# Editing a minibinder against VspR

The target was the transcriptional regulator VspR from Shewanella.

Target sequence: MTNETISLNQKLRKLLMQVEEGSIGRKQLIELAGNQFNLSKIQAQRLVARNIHALTTKDLIVATGKINARVYQITPELRAILQSNEYEITTKTHDKKDVSSNELITEETKTSTELKMLLGEIQAYQDYLNQFPQQNKTILSLLNKTRDHATDLYGRLSAIKKIIKASDIEDNITC

Starting binder sequence: SKEDLLDELLELEYEFDDKFNEFIETVELKFDENGMMALSDEDREKFKKFIRASKKYQSKLVEYLQ

This is the structural model for those sequences.
């Protein structure tokens, strides 16, 4: 599983190897990515955001500063990974990316998005029951329908996640 | 600037996704007789974190889209 093996995008590795001081600002990293890979500003922002989040979650980079002035410290662990041989770094471009796998990922994303919205809606209805007692019948009707829908999506999402995991025995398709 | 807003929005989006996944993957979704979520105190705190992250993301999204 990718838990032990850190998978680094080849583009990200090239960017981080250019950081000699052990730290870099988010805006500097975005500019570097745009210049080095001929990316639009938005493409560079998305590349950086996705990869910085992944590294921060794994404790390989430490973020400091304000949201719009973030500075990232590269940990010794990440530095060692960057300096290792490339054959120890796995890219996701060689995963089995057929049409059916893309459809599963798309369906998971769609289902997750719908469930996120319904959970927020359920919370709102629960709050409104306390605030608007004269509307309780209407709010309870909406809550019950939304709850039934969320339960269905929860089961569907669980099934999709199990199918993805079974199809991808030791590797995570998203990473 | 619009670029700064997009950076902030993306960061909040990933935090929102993290809190959602933490809740869904570690909490059994149950409802009581009245239609209310039946959560332990610990699980309710996870749900509150998800709702806070959602509100921050949605507020920033509105700001970005204006």
């Amino acid at each position: 599983m990718t838990n032990e093996t850190i998978s680094l995008n080849q583009k990200l590795r090239k960017l981080l190897m250019q950081v000699e001081e052990g730290s870099i600002g988010r805006k500097q990293l975005i500019e570097l990515a745009g210049n080095q890979f001929n990316l639009s500003k938005i493409q560079a922002q998305r590349l950086v955001a996705r990869n910085i989040h992944a590294l921060t979650t794994k404790d390989l980079i430490v973020a400091t500063g304000k949201i719009n002035a973030r500075v990232y410290q590269i940990t010794p662990e990440l530095r060692a990974i960057l300096q290792s041989n490339e054959y120890e770094i796995t890219t996701k471009t060689h995963d089995k990316k057929d049409v059916s796998s893309n459809e599963l990922i798309t369906e998971e994303t769609k289902t997750s998005t719908e469930l996120k919205m319904l959970l927020g809606e359920i919370q709102a209805y629960q709050d409104y029951l306390n605030q608007f007692p004269q509307q309780n019948k209407t709010i309870l009707s909406l809550l019950n329908k939304t709850r039934d829908h969320a339960t269905d999506l929860y089961g569907r999402l669980s099934a999709i996640k199990k199918i993805i995991k079974a199809s991808d025995i030791e590797d995570n398709i998203t990473c | 600037s619009k670029e700064d807003l997009l950076d902030e929005l993306l960061e909040l989006e990933y935090e929102f996704d993290d809190k959602f996944n933490e809740f869904i993957e570690t909490v059994e979704l149950k409802f009581d007789e009245n239609g209310m979520m039946a959560l332990s105190d610990e699980d309710r705190e996870k749900f509150k974190k998800f709702i806070r992250a959602s509100k921050k993301y949605q507020s920033k999204l509105v700001e970005y889209l204006q």

All structures and outcomes described here were predicted by computation at the binding interface, and none was measured.

## D4Y + E25D

D4Y + E25D left predicted affinity about the same, so the starting design remained the running best. Binder Tyr4 kept the packing against target Asn68 but, being neutral, gave up the salt bridge to Lys27. The binder's shorter Asp25 still paired with target Lys161.

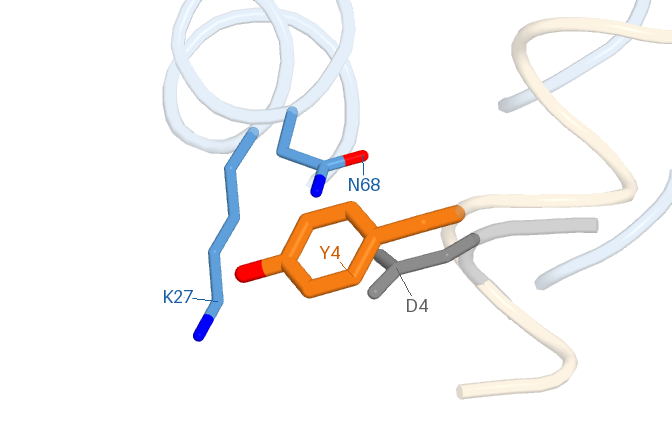
D4Y, with the old side chain in gray, the new one in orange, and target Lys27 and Asn68 in blue. Here and below, any dashes link polar atoms that lie close in one sampled model; the text counts only contacts that most of the models share.

## F47L

F47L was a predicted loss and was dropped. Binder Phe47 had rested against target Leu119 and Gln123. Leucine may be too small to cover that patch, though the mutant could not be placed reliably on the target.

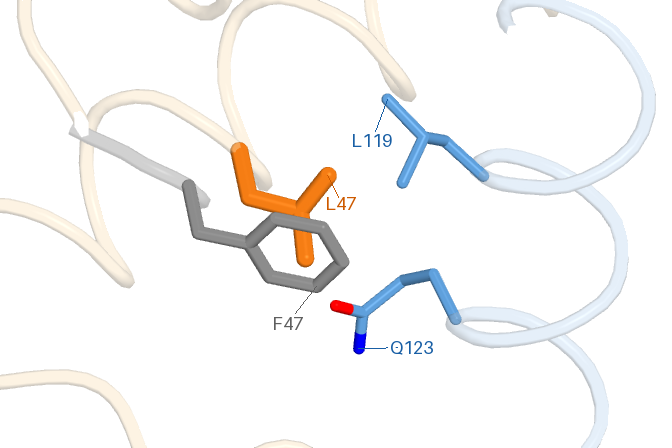
F47L beside target Leu119 and Gln123.

## F20W

F20W was expected to hurt and was not kept. Binder Phe20 had nestled among target Ser112, Leu115, Lys116, Leu119 and Leu157. The mutant's position was uncertain, but the larger ring plausibly overfilled this mostly hydrophobic site.

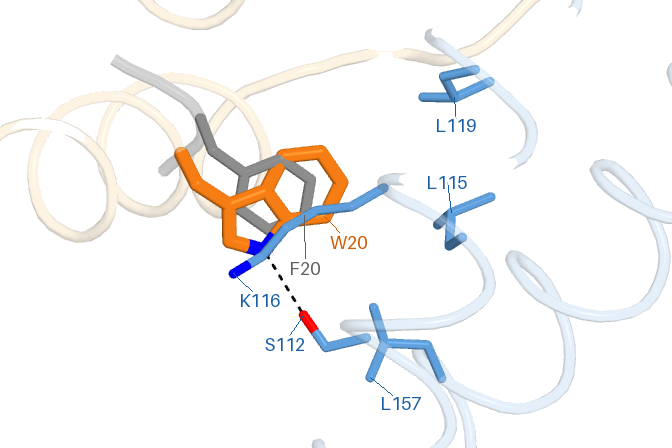
F20W among target Ser112, Leu115, Lys116, Leu119 and Leu157.

## E11T + F20A

The predicted effect of E11T + F20A was negative, and the pair was discarded. The binder lost both the charge that had paired with target Arg70 and the ring at position 20. Either could have mattered, and no dependable binding arrangement emerged.

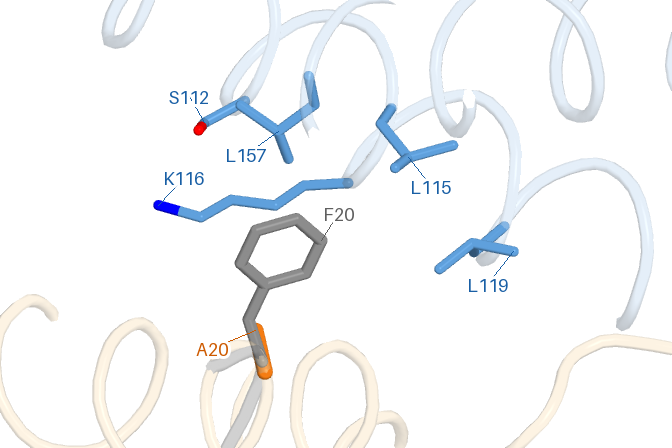
F20A laid onto the earlier design's pose, near target Leu115, Leu119 and Leu157.

## L6Q + D18Y + F23I

L6Q + D18Y + F23I lowered predicted affinity and was set aside. Binder Leu6 had touched target Ile42 and Gln45, binder Asp18 had hydrogen-bonded to target His53, and binder Phe23 had met target Leu119. The new contacts were unresolved, and no single edit could be blamed.

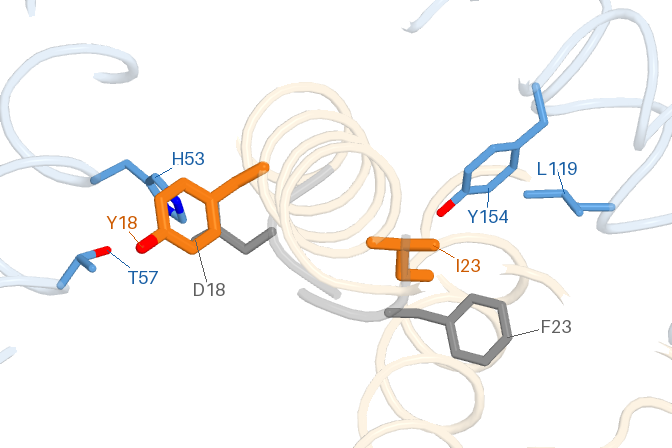
D18Y and F23I with target His53, Thr57, Leu119 and Tyr154.

## F31M

F31M gave a predicted loss and was rejected. Phe31, in the binder's loop, had lain against target Ile122 and Arg147. A flat ring may suit that surface better than flexible methionine, although the mutant's placement was too uncertain to show this.

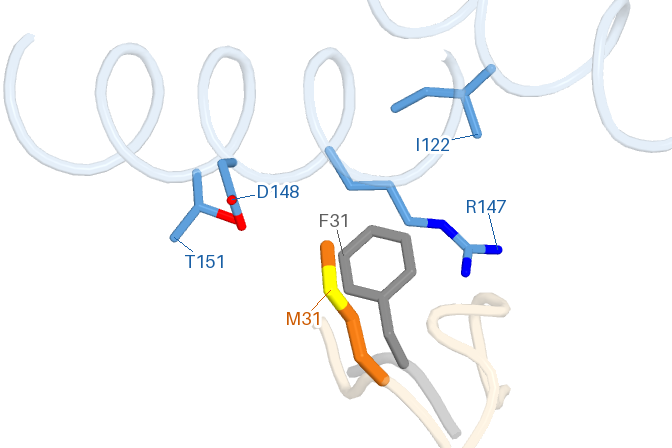
F31M near target Ile122, Arg147, Asp148 and Thr151.

## D32E

Predicted affinity was lower with D32E, so the starting design stayed the running best. Asp32, in the binder's loop, had only grazed target Arg147, and the edit preserved its charge. The mutant had no reliable orientation, and the contacts did not explain the result.

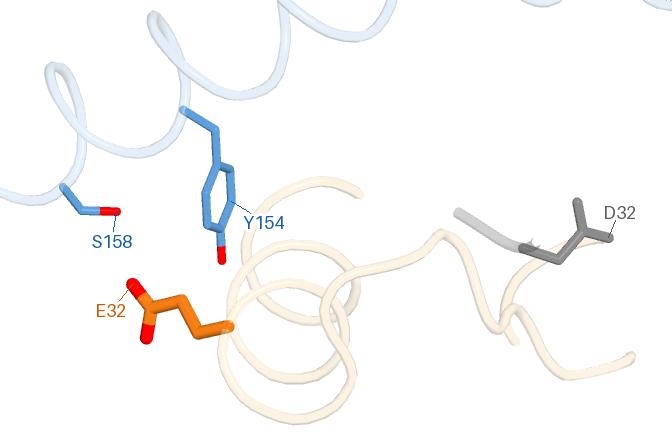
D32E superposed on the earlier design's pose, with target Tyr154 and Ser158.

## L10F

L10F brought a predicted gain and became the running best. In the binder's first helix, Leu10 had contacted target Gln45, Arg46 and Ala49, and Phe10 kept Gln45 and Arg46. Its broad ring may have covered those long side chains better. Farther along, binder Ile24 newly reached target Leu157.

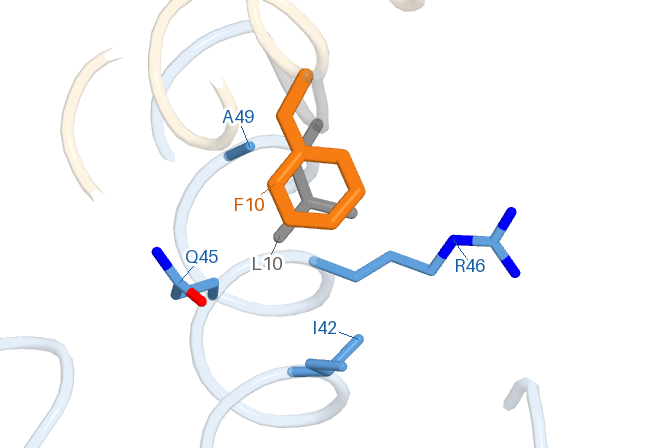
L10F beside target Ile42, Gln45, Arg46 and Ala49.

## I24V

I24V was expected to help and was carried forward. Binder Val24 still lay against target Tyr154 and Leu157, though no longer Lys161. Binder Phe23 gained packing and a backbone hydrogen bond with target Tyr154, and binder Tyr14 a hydrogen bond to target Arg46. The smaller side chain perhaps let the helix settle more snugly.

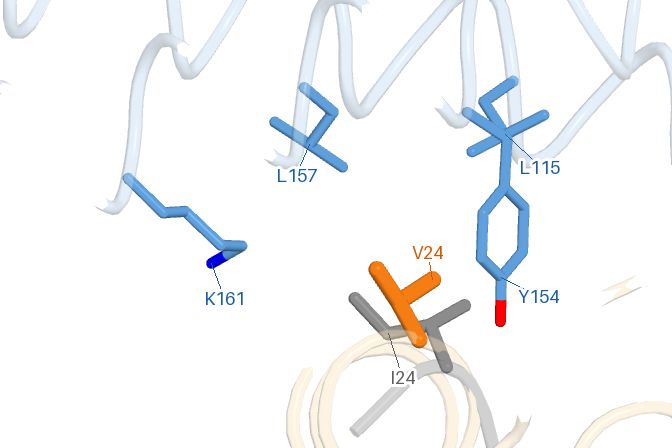
I24V with target Leu115, Tyr154, Leu157 and Lys161.

## K2R

K2R made essentially no predicted difference and was not adopted. Neither lysine nor arginine at binder position 2 held a lasting contact with the target.

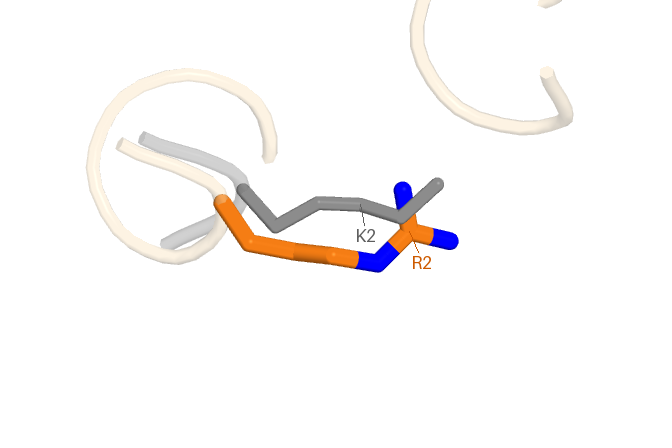
K2R, with no target residue close enough to draw.

## D7E + Y14F

Predicted affinity was higher with D7E + Y14F, and both edits joined the running best. Binder Glu7 kept the hydrogen bond to target Gln45 and, presumably through its longer reach, added packing with Ile67 and a salt bridge to Arg26. Binder Glu11 lost its own bridge to that arginine.

Without the hydroxyl, binder Phe14 gave up hydrogen bonds to target Arg46 and Arg50 but still lay against both, along with Ala49 and His53. The hydroxyl thus seemed dispensable, though neither edit was tested alone.

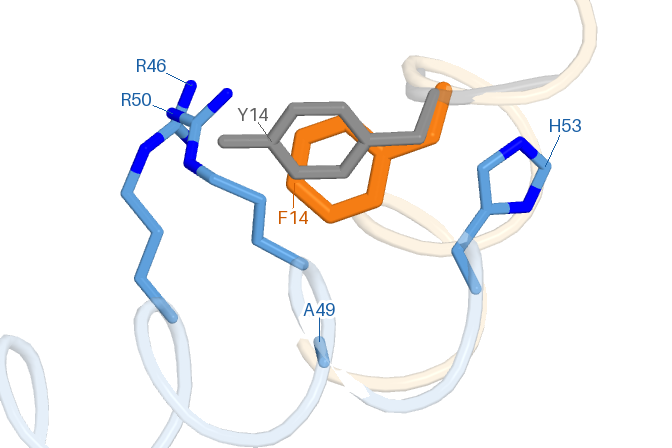
Y14F against target Arg46, Ala49, Arg50 and His53.

## L12A

The predicted effect of L12A was neutral, leaving the running best unchanged. Binder position 12 had no stable target partner before or after. Binder Val24 lost a recently regained contact with target Lys161, at no evident cost.

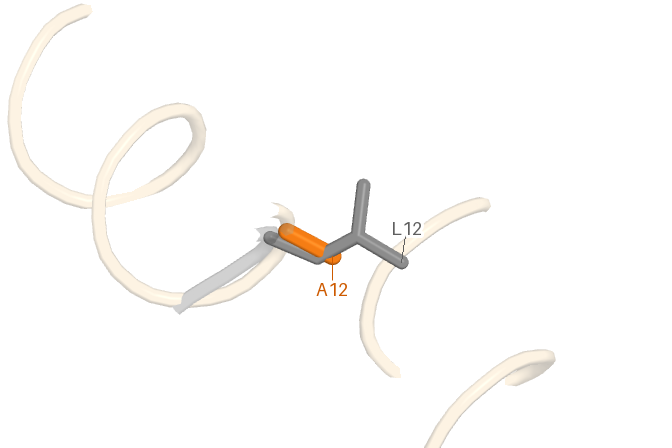
L12A, with no target residue within drawing range.

## E11W

E11W produced a predicted loss and was dropped. Binder Trp11 traded the salt bridge with target Arg70 for packing against Arg26, Ala49 and Ile67. Binder Glu7 also lost its bridge to target Arg26, and binder Asp4 its contact with target Ile67. Added bulk apparently could not replace charge pairing on this basic patch.

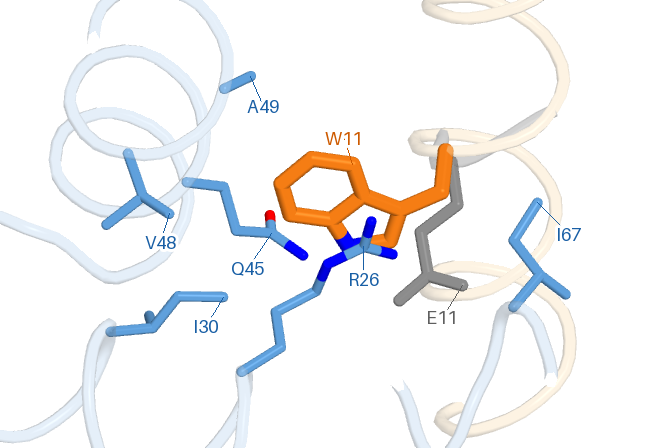
E11W, with the old binder laid onto the new pose, near target Arg26, Ala49 and Ile67.

## L39F + F47W + K55R

L39F + F47W + K55R had a positive predicted effect and became the running best. In the binder's second helix, Trp47 kept the packing against target Leu119 and Gln123 and added a hydrogen bond to Gln123, something tryptophan's ring NH allows. Binder Arg55 formed a salt bridge with target Asp127, whereas Lys55 had lacked a steady partner.

Position 39, in the binder's loop, stayed unengaged. The new polar contacts probably outweighed losses elsewhere, including binder Val24's backbone hydrogen bond to target Tyr154, but their separate shares were unknown.

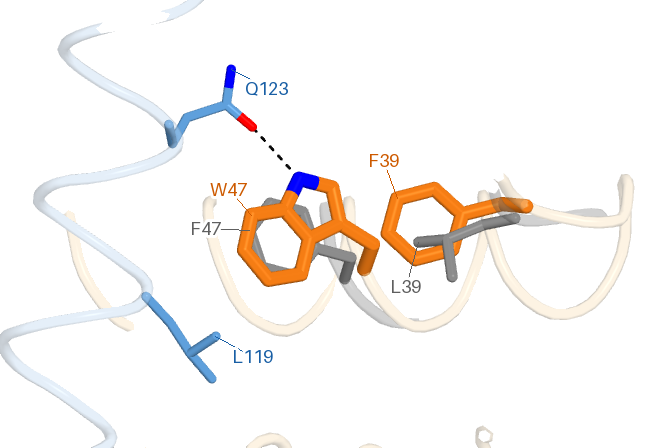
F47W and L39F, shown with target Leu119 and Gln123.

## L6F + F14D + F50Y

L6F + F14D + F50Y was expected to hurt and was discarded. Binder Asp14 retained only target His53, losing Arg46, Ala49 and Arg50, and binder Glu3 and Glu7 lost hydrogen bonds to target Gln45. Binder Phe6 leaned on that glutamine, and binder Tyr50 still met target Leu119. Removing the ring at position 14 was a likely cause, though not isolated.

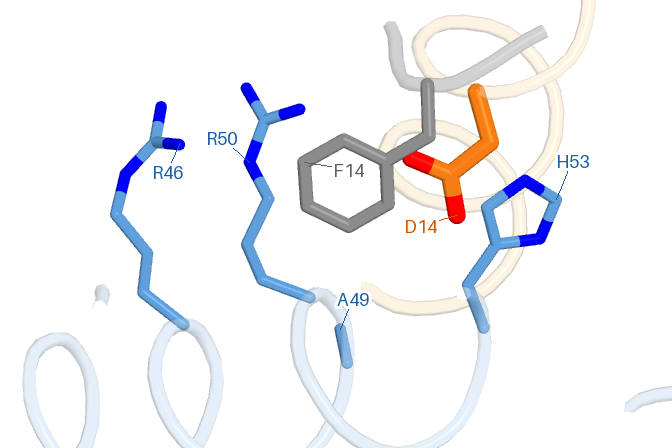
F14D beside target Arg46, Ala49, Arg50 and His53.

## E3D + D4F + F31M

E3D + D4F + F31M caused a large predicted loss and was rejected. The shorter binder Asp3 lost the salt bridge to target Lys41 and the backbone hydrogen bond to Gln45. Binder Phe4 kept its packing but could not pair with target Arg26, and binder Glu11 lost its bridge to target Arg70.

This unravelling of charge pairs may explain the size of the drop. Binder Met31 still touched target Arg147, yet could have contributed, since F31M alone had been unfavorable.

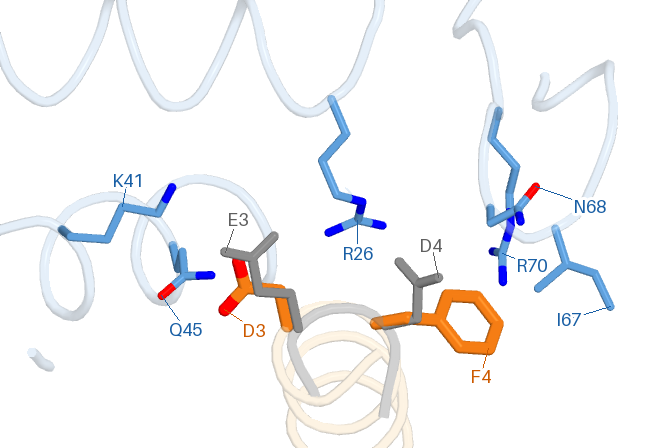
D4F and E3D with target Arg26, Lys41, Gln45, Ile67, Asn68 and Arg70.

## A38K

With A38K, predicted affinity barely moved, and the edit was not kept. Neither side chain at this position in the binder's loop engaged the target consistently.

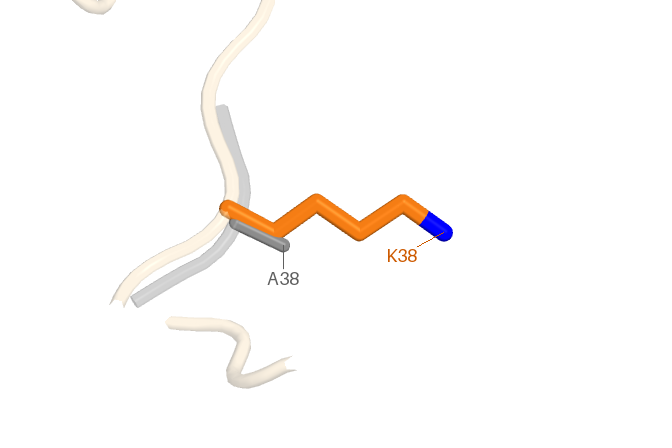
A38K, with no target residue near enough to show.

## F14E + V24W

Predicted affinity was far lower for F14E + V24W, so the running best stood. Binder Glu14 gained a salt bridge to target Arg50 but lost Arg46 and Ala49. Binder Trp24 spread beyond target Tyr154 and Leu157 onto Leu115, Ser158 and Lys161, while binder Glu3 and Glu7 lost their hydrogen bonds to target Gln45. The missing ring, the added bulk or both may have unseated the first helix despite the new contacts.

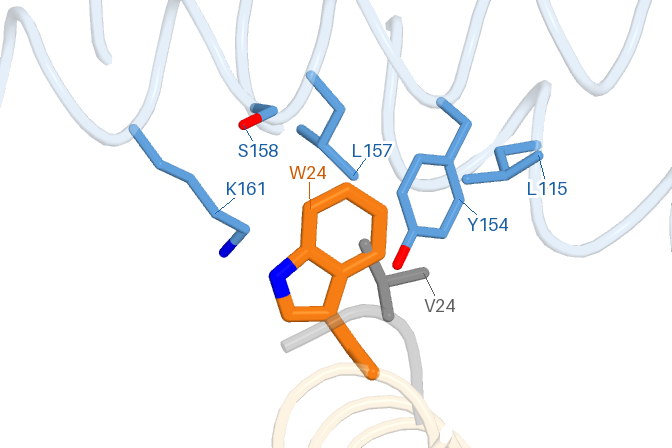
V24W among target Leu115, Tyr154, Leu157, Ser158 and Lys161.

## The final design

The overall best carried D7E + L10F + Y14F + I24V + L39F + F47W + K55R. It showed a large predicted gain over the start, with a confidently modelled interface.

Final binder sequence: SKEDLLEELFELEFEFDDKFNEFVETVELKFDENGMMAFSDEDREKWKKFIRASRKYQSKLVEYLQ

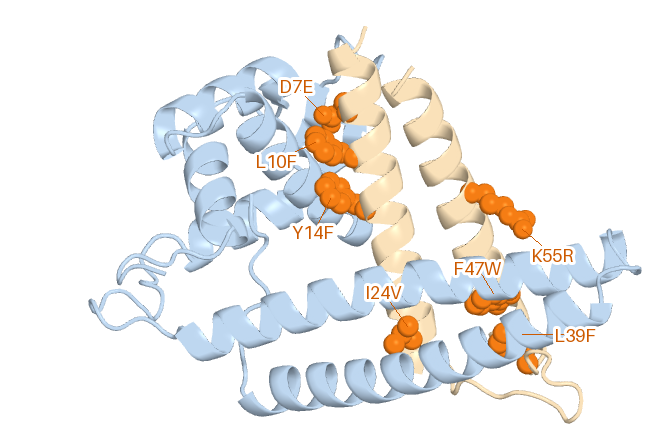
The final complex, with the target in pale blue, the binder in pale orange and the changed side chains as orange spheres.

## What VspR wants from a binder

The predictions favored acidic residues early in the binder's first helix: Glu3, Asp4, Glu7 and Glu11, facing target Lys41, Arg26 and Arg70, although position 4 tolerated tyrosine in the starting design. Next they favored phenylalanine at binder positions 10 and 14, covering the target helix from Gln45 to His53. Both mutants with an acid at position 14 fared worse despite the nearby arginines, though each carried other edits.

On the hydrophobic surface around target Leu115, Leu119, Tyr154 and Leu157, fit seemed to matter more than size, with binder Phe20 and a compact Val24 preferred. The binder's loop did best with Phe31 against target Arg147. In its second helix, Trp47 and Arg55, which arrived together, were favored opposite target Gln123 and Asp127.

The predictions argued against tryptophan at binder positions 11 and 20, methionine at 31, glutamate at 32 and leucine at 47. Combined edits also cast doubt on shortening Glu3, removing the Phe20 ring or putting tryptophan at 24. Single edits at positions that stayed out of contact (2, 12 and 38) offered no predicted benefit.